The target is an N-acetyltransferase domain-containing protein from Actinomycetes.

Target sequence: MLIREATTADWPGIWAVLEPIIRAGETYTFPRDAHQDTIRTAWMPADAAVSENDAATPARPTRTFVVTEETGGTSAPMIVASAQLHPNFPGAGSHIANASFAVHPDHEGKGYGRLLAHHVLNAAFADDYAAMVFNAVVESNTGAVYLWESLGFGIMTTIPGAFLHPVLGPVGLHTMYKALHA

Starting minibinder: SGREKFASFEIDKDFKKAIELAREAVANGSDDDSAIPSLFLEGEDFDEDVVDEIRKFAKALKKMVKKGASEEELLEEYFKFQYRVLLILKR

Structure prediction before any mutation:
Amino acid sequence: MLIREATTADWPGIWAVLEPIIRAGETYTFPRDAHQDTIRTAWMPADAAVSENDAATPARPTRTFVVTEETGGTSAPMIVASAQLHPNFPGAGSHIANASFAVHPDHEGKGYGRLLAHHVLNAAFADDYAAMVFNAVVESNTGAVYLWESLGFGIMTTIPGAFLHPVLGPVGLHTMYKALHA
Amino acid sequence: SGREKFASFEIDKDFKKAIELAREAVANGSDDDSAIPSLFLEGEDFDEDVVDEIRKFAKALKKMVKKGASEEELLEEYFKFQYRVLLILKR
Repeated sequence: MLIREATTADWPGIWAVLEPIIRAGETYTFPRDAHQDTIRTAWMPADAAVSENDAATPARPTRTFVVTEETGGTSAPMIVASAQLHPNFPGAGSHIANASFAVHPDHEGKGYGRLLAHHVLNAAFADDYAAMVFNAVVESNTGAVYLWESLGFGIMTTIPGAFLHPVLGPVGLHTMYKALHA
Repeated sequence: SGREKFASFEIDKDFKKAIELAREAVANGSDDDSAIPSLFLEGEDFDEDVVDEIRKFAKALKKMVKKGASEEELLEEYFKFQYRVLLILKR
């Protein structure tokens, strides 16, 4: 297993992870029918690409990570999980990190989400973010809530009924927070 | 720069090498703890608190390997070690 920064060549593998999760519509606020290019722009925005002449370069560009597994042959490693790390808000709010995590449904229960979360939290700390916030953790996603709490995130608030679950109807959205300093 | 070394997201080679060294030490019955710290300390001028964390990690890693810890458990300990070093380096 390898955890590394994504390149543009990784997008097909990252999309293979994201698409089934987005189409299920149970845990993400992306539209279930969102076009791949819309998701690519959100997950791997242009500010993550190298720009040699950008005079307005953001202080903390979006970073995208992948987890790869060996396929047991000469084939390229398979992408099993991905995350992005970025400022929660621009400008005065840019010292607080936000992140999003996806594990391919066929590879759940193997610890990839927890290991990727550790890696991303260390990256956020090294990039001098003061804290990390998740704006919209779906209340019914109890596995993710448990994971984040086990990593030291607390629920700051819950907005009741703020997410339309395809089976359960309206469920809450948690705002979760973790300080990244000593 | 030591901070850049521990901020790198591609330190997987050092982790894999540290595991290999720990497995070799356990297999050979060696009580020598110097090989793993040397991996992280090469060419660096770290504060003694960072050196102490590296030595503690090397000892913990060897103990975990001796107890048959999984690669997932070892990698999680590695990320916790990375965080503790980064914390010291930011003081």

All structures and binding effects described here come from computation, and none has been measured.

After the edit of aspartate 12 to serine, the binder is predicted to bind as before. Asp12, in the binder's second helix, only grazes the target's Leu2 and Ile3. Serine settles against Leu2 to no evident benefit, so the starting design stays.

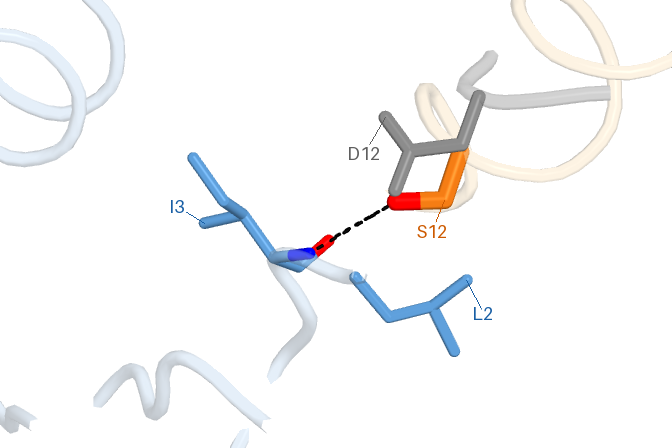
Aspartate 12 to serine, with the old side chain in gray, the new one in orange and the target's Leu2 and Ile3 in blue. Each close-up shows one of several predicted models, with close polar atoms joined by dashes; some don't hold up in repeat predictions, and the text doesn't count them.

Judged against the best design so far, editing phenylalanine 9 to tyrosine and phenylalanine 79 to isoleucine greatly diminishes predicted binding. The binder's Phe9 hardly reaches the target, whereas Phe79, in the fifth helix, lies against the target's Ile3, Leu115, His118 and His119. Losing that ring is the likelier cause, but the edits came together and the variant cannot be placed reliably. Neither is kept.

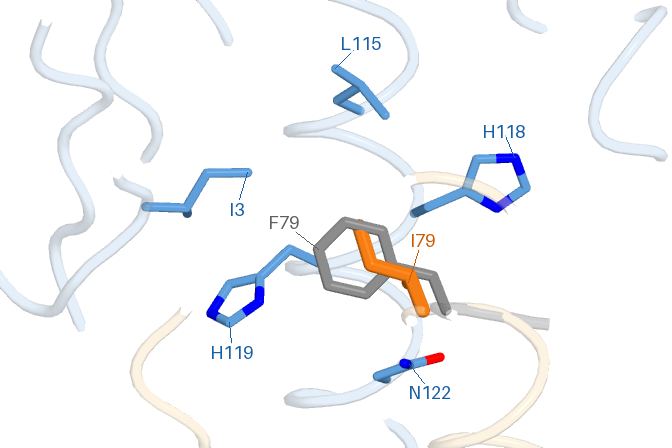
Phenylalanine 79 to isoleucine, with the target's Ile3, Leu115, His118 and His119.

Introduced into this binder, tyrosine 83 to valine is a large setback for predicted binding and is dropped. Tyr83 rests on the target's Phe125, and short, branched valine probably cannot replace that contact between rings. No dependable model of the complex is available to confirm this.

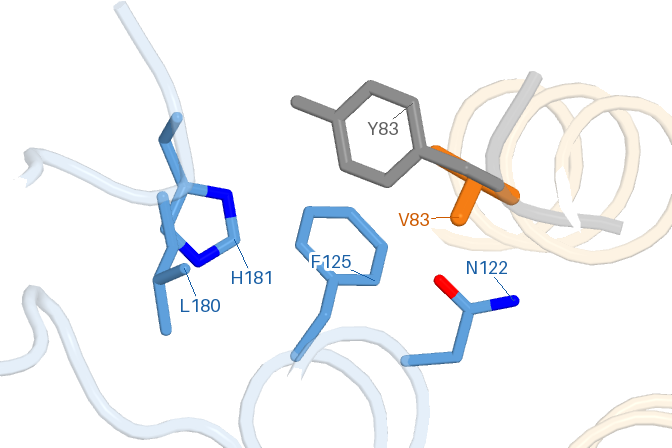
Tyrosine 83 to valine, with the target's Asn122, Phe125, Leu180 and His181.

After phenylalanine 9 to isoleucine and phenylalanine 79 to valine, the binder is expected to bind far more loosely. Its position on the target again becomes uncertain, and both edits are discarded. Valine may be too small to span the surface that the binder's Phe79 covers, though position 9 could share the blame.

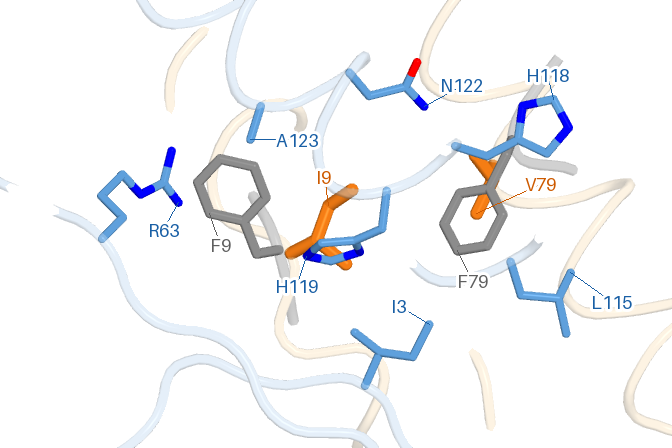
Phenylalanine 9 to isoleucine and phenylalanine 79 to valine, with the target's Ile3, Leu115, His118 and His119.

Compared with the best design so far, lysine 90 to arginine confers no real change in predicted binding. Both residues lean on the target's Phe125, hydrogen-bond to its backbone and form a salt bridge with Asp128. Arginine's extra packing against the target's Asp128 and His181 seems to add little, and lysine stays.

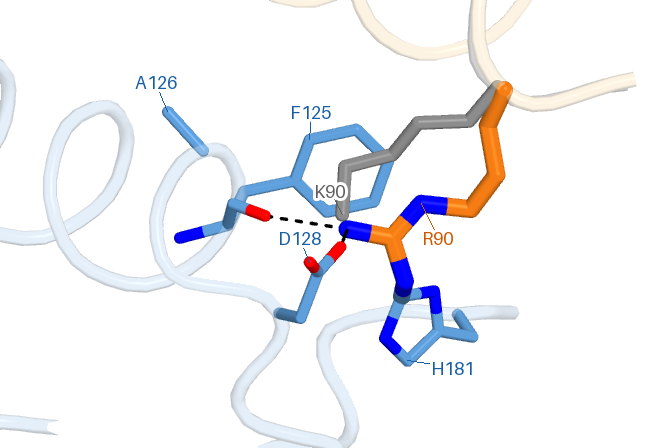
Lysine 90 to arginine, with the target's Phe125, Asp128 and His181.

In this binder, phenylalanine 79 to tyrosine is a large improvement for predicted binding and is carried forward. The ring remains on the target's His118 and His119, and the backbone hydrogen bond with Asn122 persists. Tyrosine gives up contact with the target's Ile3 and Leu115 but gains a hydrogen bond to His119. A ring with a polar tip plausibly suits this partly polar surface, at least in this design.

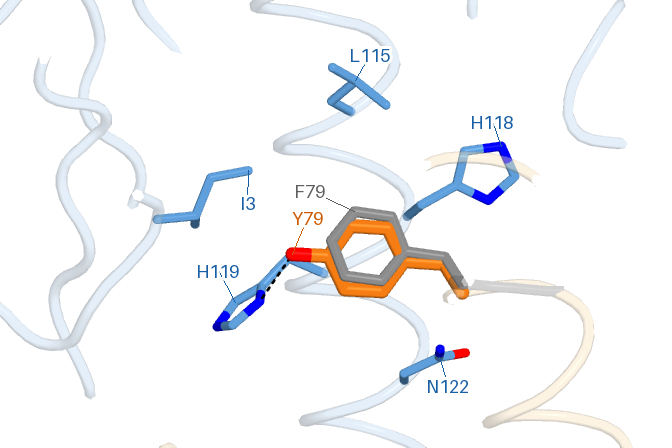
Phenylalanine 79 to tyrosine, with the target's His118, His119 and Asn122.

After phenylalanine 9 to glycine and aspartate 12 to serine, the binder is predicted to bind about as well as before. Phe9 now brushes the target's His119, while glycine makes only faint contacts, including with Glu5 and Arg63. Serine loses the aspartate's packing against the target's Leu2. Neither new residue takes a firm hold, and the pair is set aside.

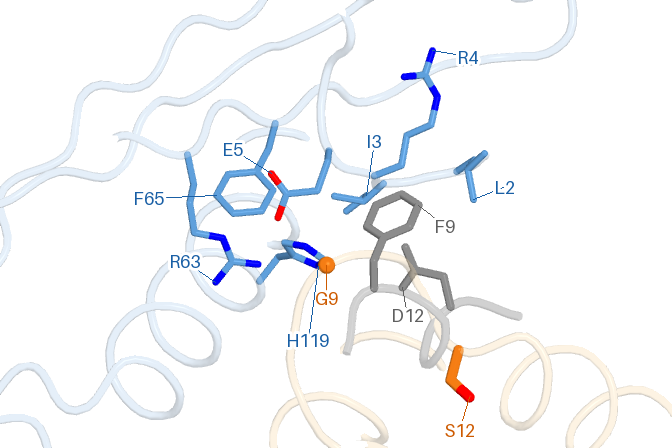
Phenylalanine 9 to glycine and aspartate 12 to serine, with the target's Leu2, Glu5, Arg63 and His119.

Judged against the best design so far, phenylalanine 9 to serine with tyrosine 78 to alanine confers improved predicted binding, and both are kept. Where phenylalanine only skimmed the surface, Ser9 hydrogen-bonds to the target's Glu5, Arg63 and His119. The binder's Asp12 leaves the target's Leu2 and bonds to His119, while the binder's Tyr79 loses its bond to that histidine. Position 78 has no lasting target contact as either residue. The new polar contacts may explain the gain, but this round cannot separate the two edits.

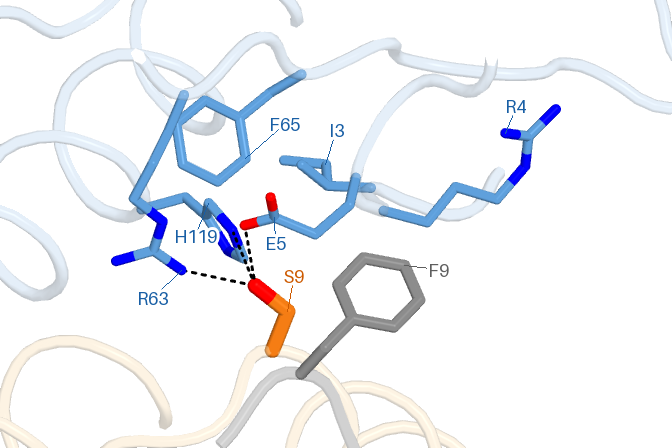
Phenylalanine 9 to serine, with the target's Glu5, Arg63 and His119.

Introduced into this binder, lysine 16 to serine is a neutral change for predicted binding and is not adopted. Either side chain only grazes the target's Met1 and Leu2, which suggests that length and charge matter little at this edge.

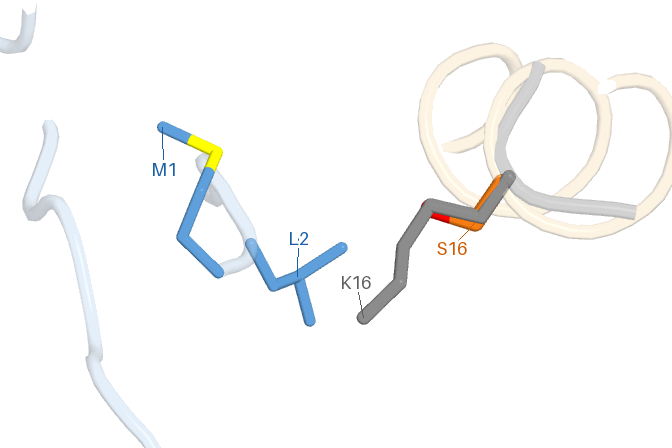
Lysine 16 to serine, with the target's Met1 and Leu2.

After tyrosine 79 to glutamine, the binder is expected to bind more loosely. Glutamine still touches the target's Leu115 and His118 and adds a hydrogen bond to the Leu115 backbone, but it no longer lies against His119. A flexible amide appears to be a poor substitute for a broad ring, so tyrosine stays.

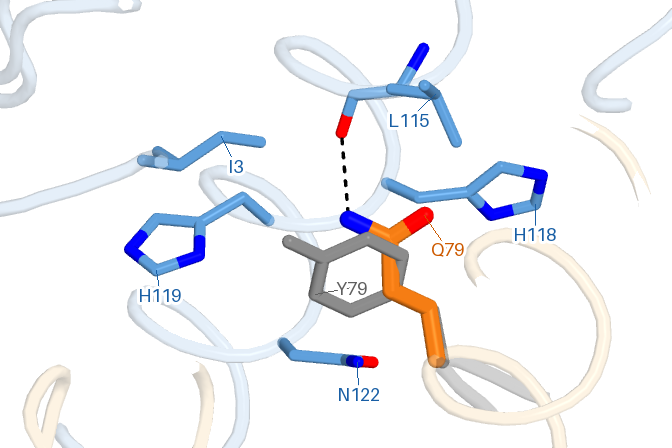
Tyrosine 79 to glutamine, with the target's Leu115, His118 and His119.

Against the best design so far, serine 9 to alanine with tyrosine 79 to arginine confers greatly diminished predicted binding. Alanine touches the target's Arg4 and Glu5 but, lacking a hydroxyl, forfeits serine's hydrogen bonds. The binder's Arg79 leaves the target's Leu115, stays against both histidines and bonds to His119, while the binder's Asp12 trades that histidine for the target's Leu2 and Ile3. The lost bonds, the lost ring or the added charge could each contribute, and both edits are dropped.

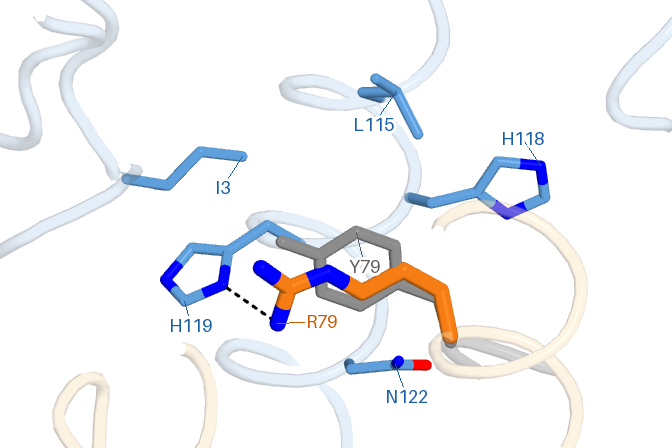
Tyrosine 79 to arginine, with the target's Leu115, His118 and His119.

Introduced together, leucine 75 to phenylalanine and glutamate 76 to aspartate are a setback for predicted binding. Phenylalanine keeps contact with the target's Leu115 and also reaches Met1. Aspartate retains the salt bridge to the target's Arg114 and the hydrogen bond to His118 but stops packing against either. The acid may be too short or the ring too bulky, and neither is kept.

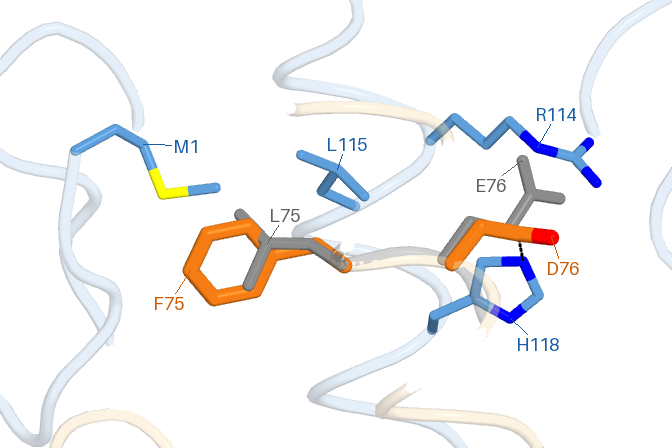
Leucine 75 to phenylalanine and glutamate 76 to aspartate, with the target's Met1, Arg114, Leu115 and His118.

After aspartate 12 to serine in the current design, the binder is predicted to bind tighter, and the edit is carried forward. Aspartate's bond to the target's His119 gives way to packing against Ile3 and a hydrogen bond to its backbone. The binder's Tyr79 leaves the target's Leu115 and regains its bond to His119, while the binder's Lys16 and Leu75 meet the target's Leu2 and Met1, respectively. A smaller, uncharged residue may let the second helix sit closer to the target's strand. The same edit was neutral in the starting design, so its value seems to depend on the edits kept since.

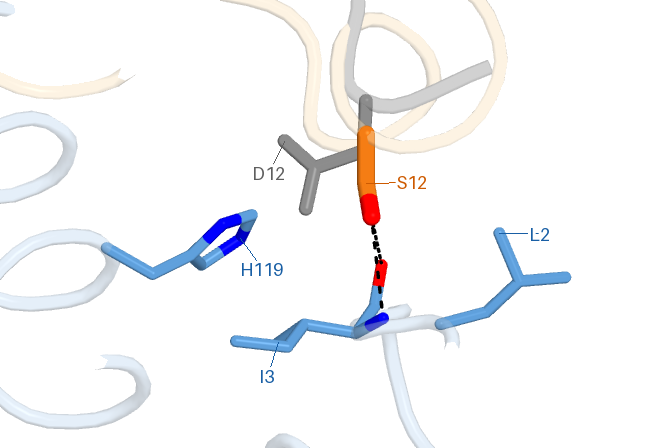
Aspartate 12 to serine, with the target's Leu2, Ile3 and His119.

Judged against this design, lysine 90 to arginine confers no appreciable change in predicted binding. Arginine reproduces lysine's contacts with the target's Phe125 and Asp128, so either long, positive side chain seems to serve. Lysine is retained.

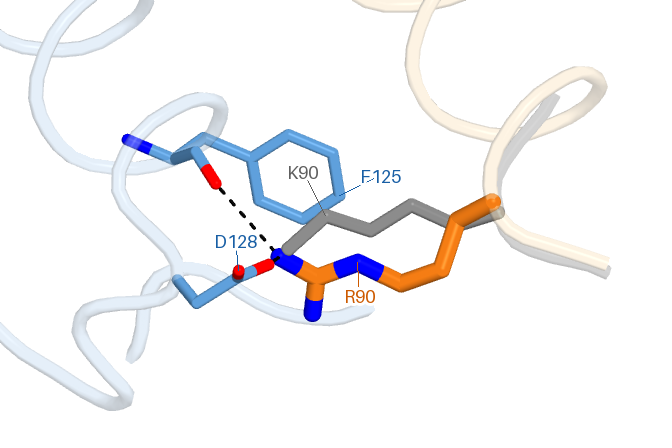
Lysine 90 to arginine, with the target's Phe125 and Asp128.

Made together, tyrosine 79 to phenylalanine and leucine 87 to lysine are neutral for predicted binding and are not kept. Phenylalanine loses the hydrogen bond to the target's His119 but picks up Leu115. Lysine rests on the target's Phe125 as leucine did, and the binder's Ser9 gains contact with the target's Phe65. The tyrosine hydroxyl may matter less in this design, or the second edit may offset its loss.

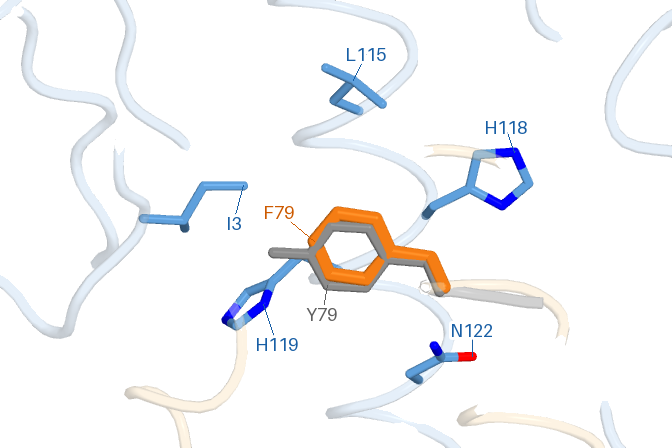
Tyrosine 79 to phenylalanine, with the target's Ile3, Leu115, His118 and His119.

After arginine 3 to serine, in the first helix, the binder is expected to bind as before. A salt bridge to the target's Asp128 disappears, perhaps cheaply because the binder's Lys90 also pairs with that acid and now touches the target's Ala126. Arginine stays.

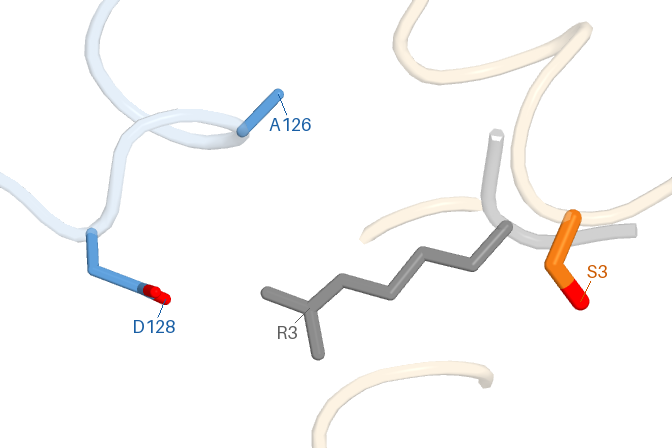
Arginine 3 to serine, with the target's Ala126 and Asp128.

Relative to the best design so far, lysine 13 to methionine leaves predicted binding about the same and is set aside. Both residues merely brush the target's Leu2, so the hydrophobic replacement apparently finds little to grip. The binder's Lys16 loses its own contact with that leucine.

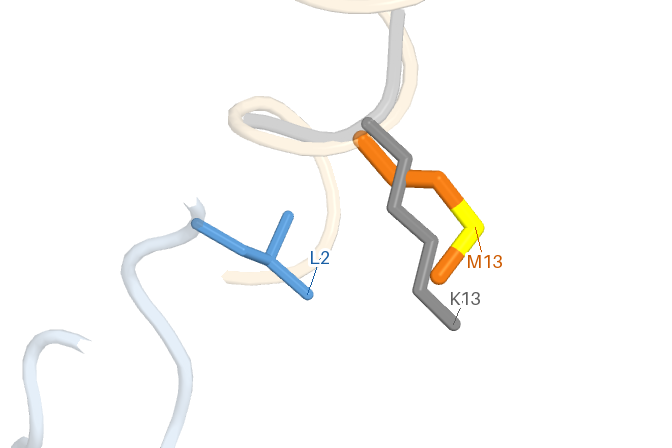
Lysine 13 to methionine, with the target's Leu2.

Introduced into this binder, leucine 75 to isoleucine is a neutral change for predicted binding. Both isomers lie against the target's Met1 and Leu115, a hydrophobic patch that seems to accept either shape. Leucine remains.

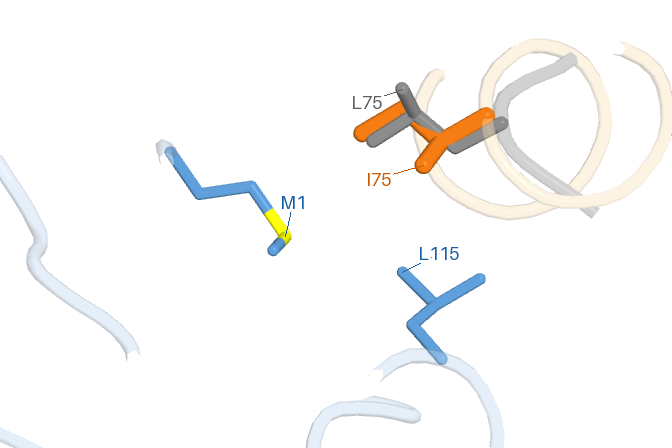
Leucine 75 to isoleucine, with the target's Met1 and Leu115.

The best design overall carries phenylalanine 9 to serine, aspartate 12 to serine, tyrosine 78 to alanine and phenylalanine 79 to tyrosine. It is predicted to bind far better than the start, with a confidently modelled interface.

Final sequence: SGREKFASSEISKDFKKAIELAREAVANGSDDDSAIPSLFLEGEDFDEDVVDEIRKFAKALKKMVKKGASEEELLEEAYKFQYRVLLILKR

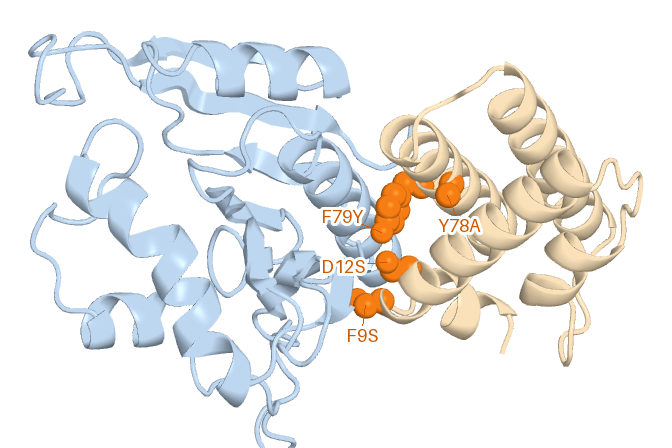
The whole final complex, with the target in pale blue, the binder in pale orange and the side chains that differ from the start as orange spheres.

The predictions favor a binder whose fifth helix carries the interface, with an aromatic ring at position 79 against the target's His118 and His119 and another at 83 against its Phe125. Tyrosine is the best-supported choice at both. Around them, the favored design places leucine or isoleucine at 75 by the target's Met1 and Leu115, glutamate at 76 by its Arg114, and lysine or arginine at 90 by its Asp128. In the second helix, the predictions favor small polar residues at 9 and 12, where serines bond to the target's Glu5 and the backbone of Ile3, although their benefit appears only alongside the binder's Ala78 and Tyr79.

Binder positions 3, 13 and 16 tolerate the edits tried. The predictions argue against valine at 83 and glutamine at 79. On the weaker evidence of paired edits, they also disfavor isoleucine, valine or arginine at 79, alanine in place of serine at 9, and phenylalanine at 75 combined with aspartate at 76.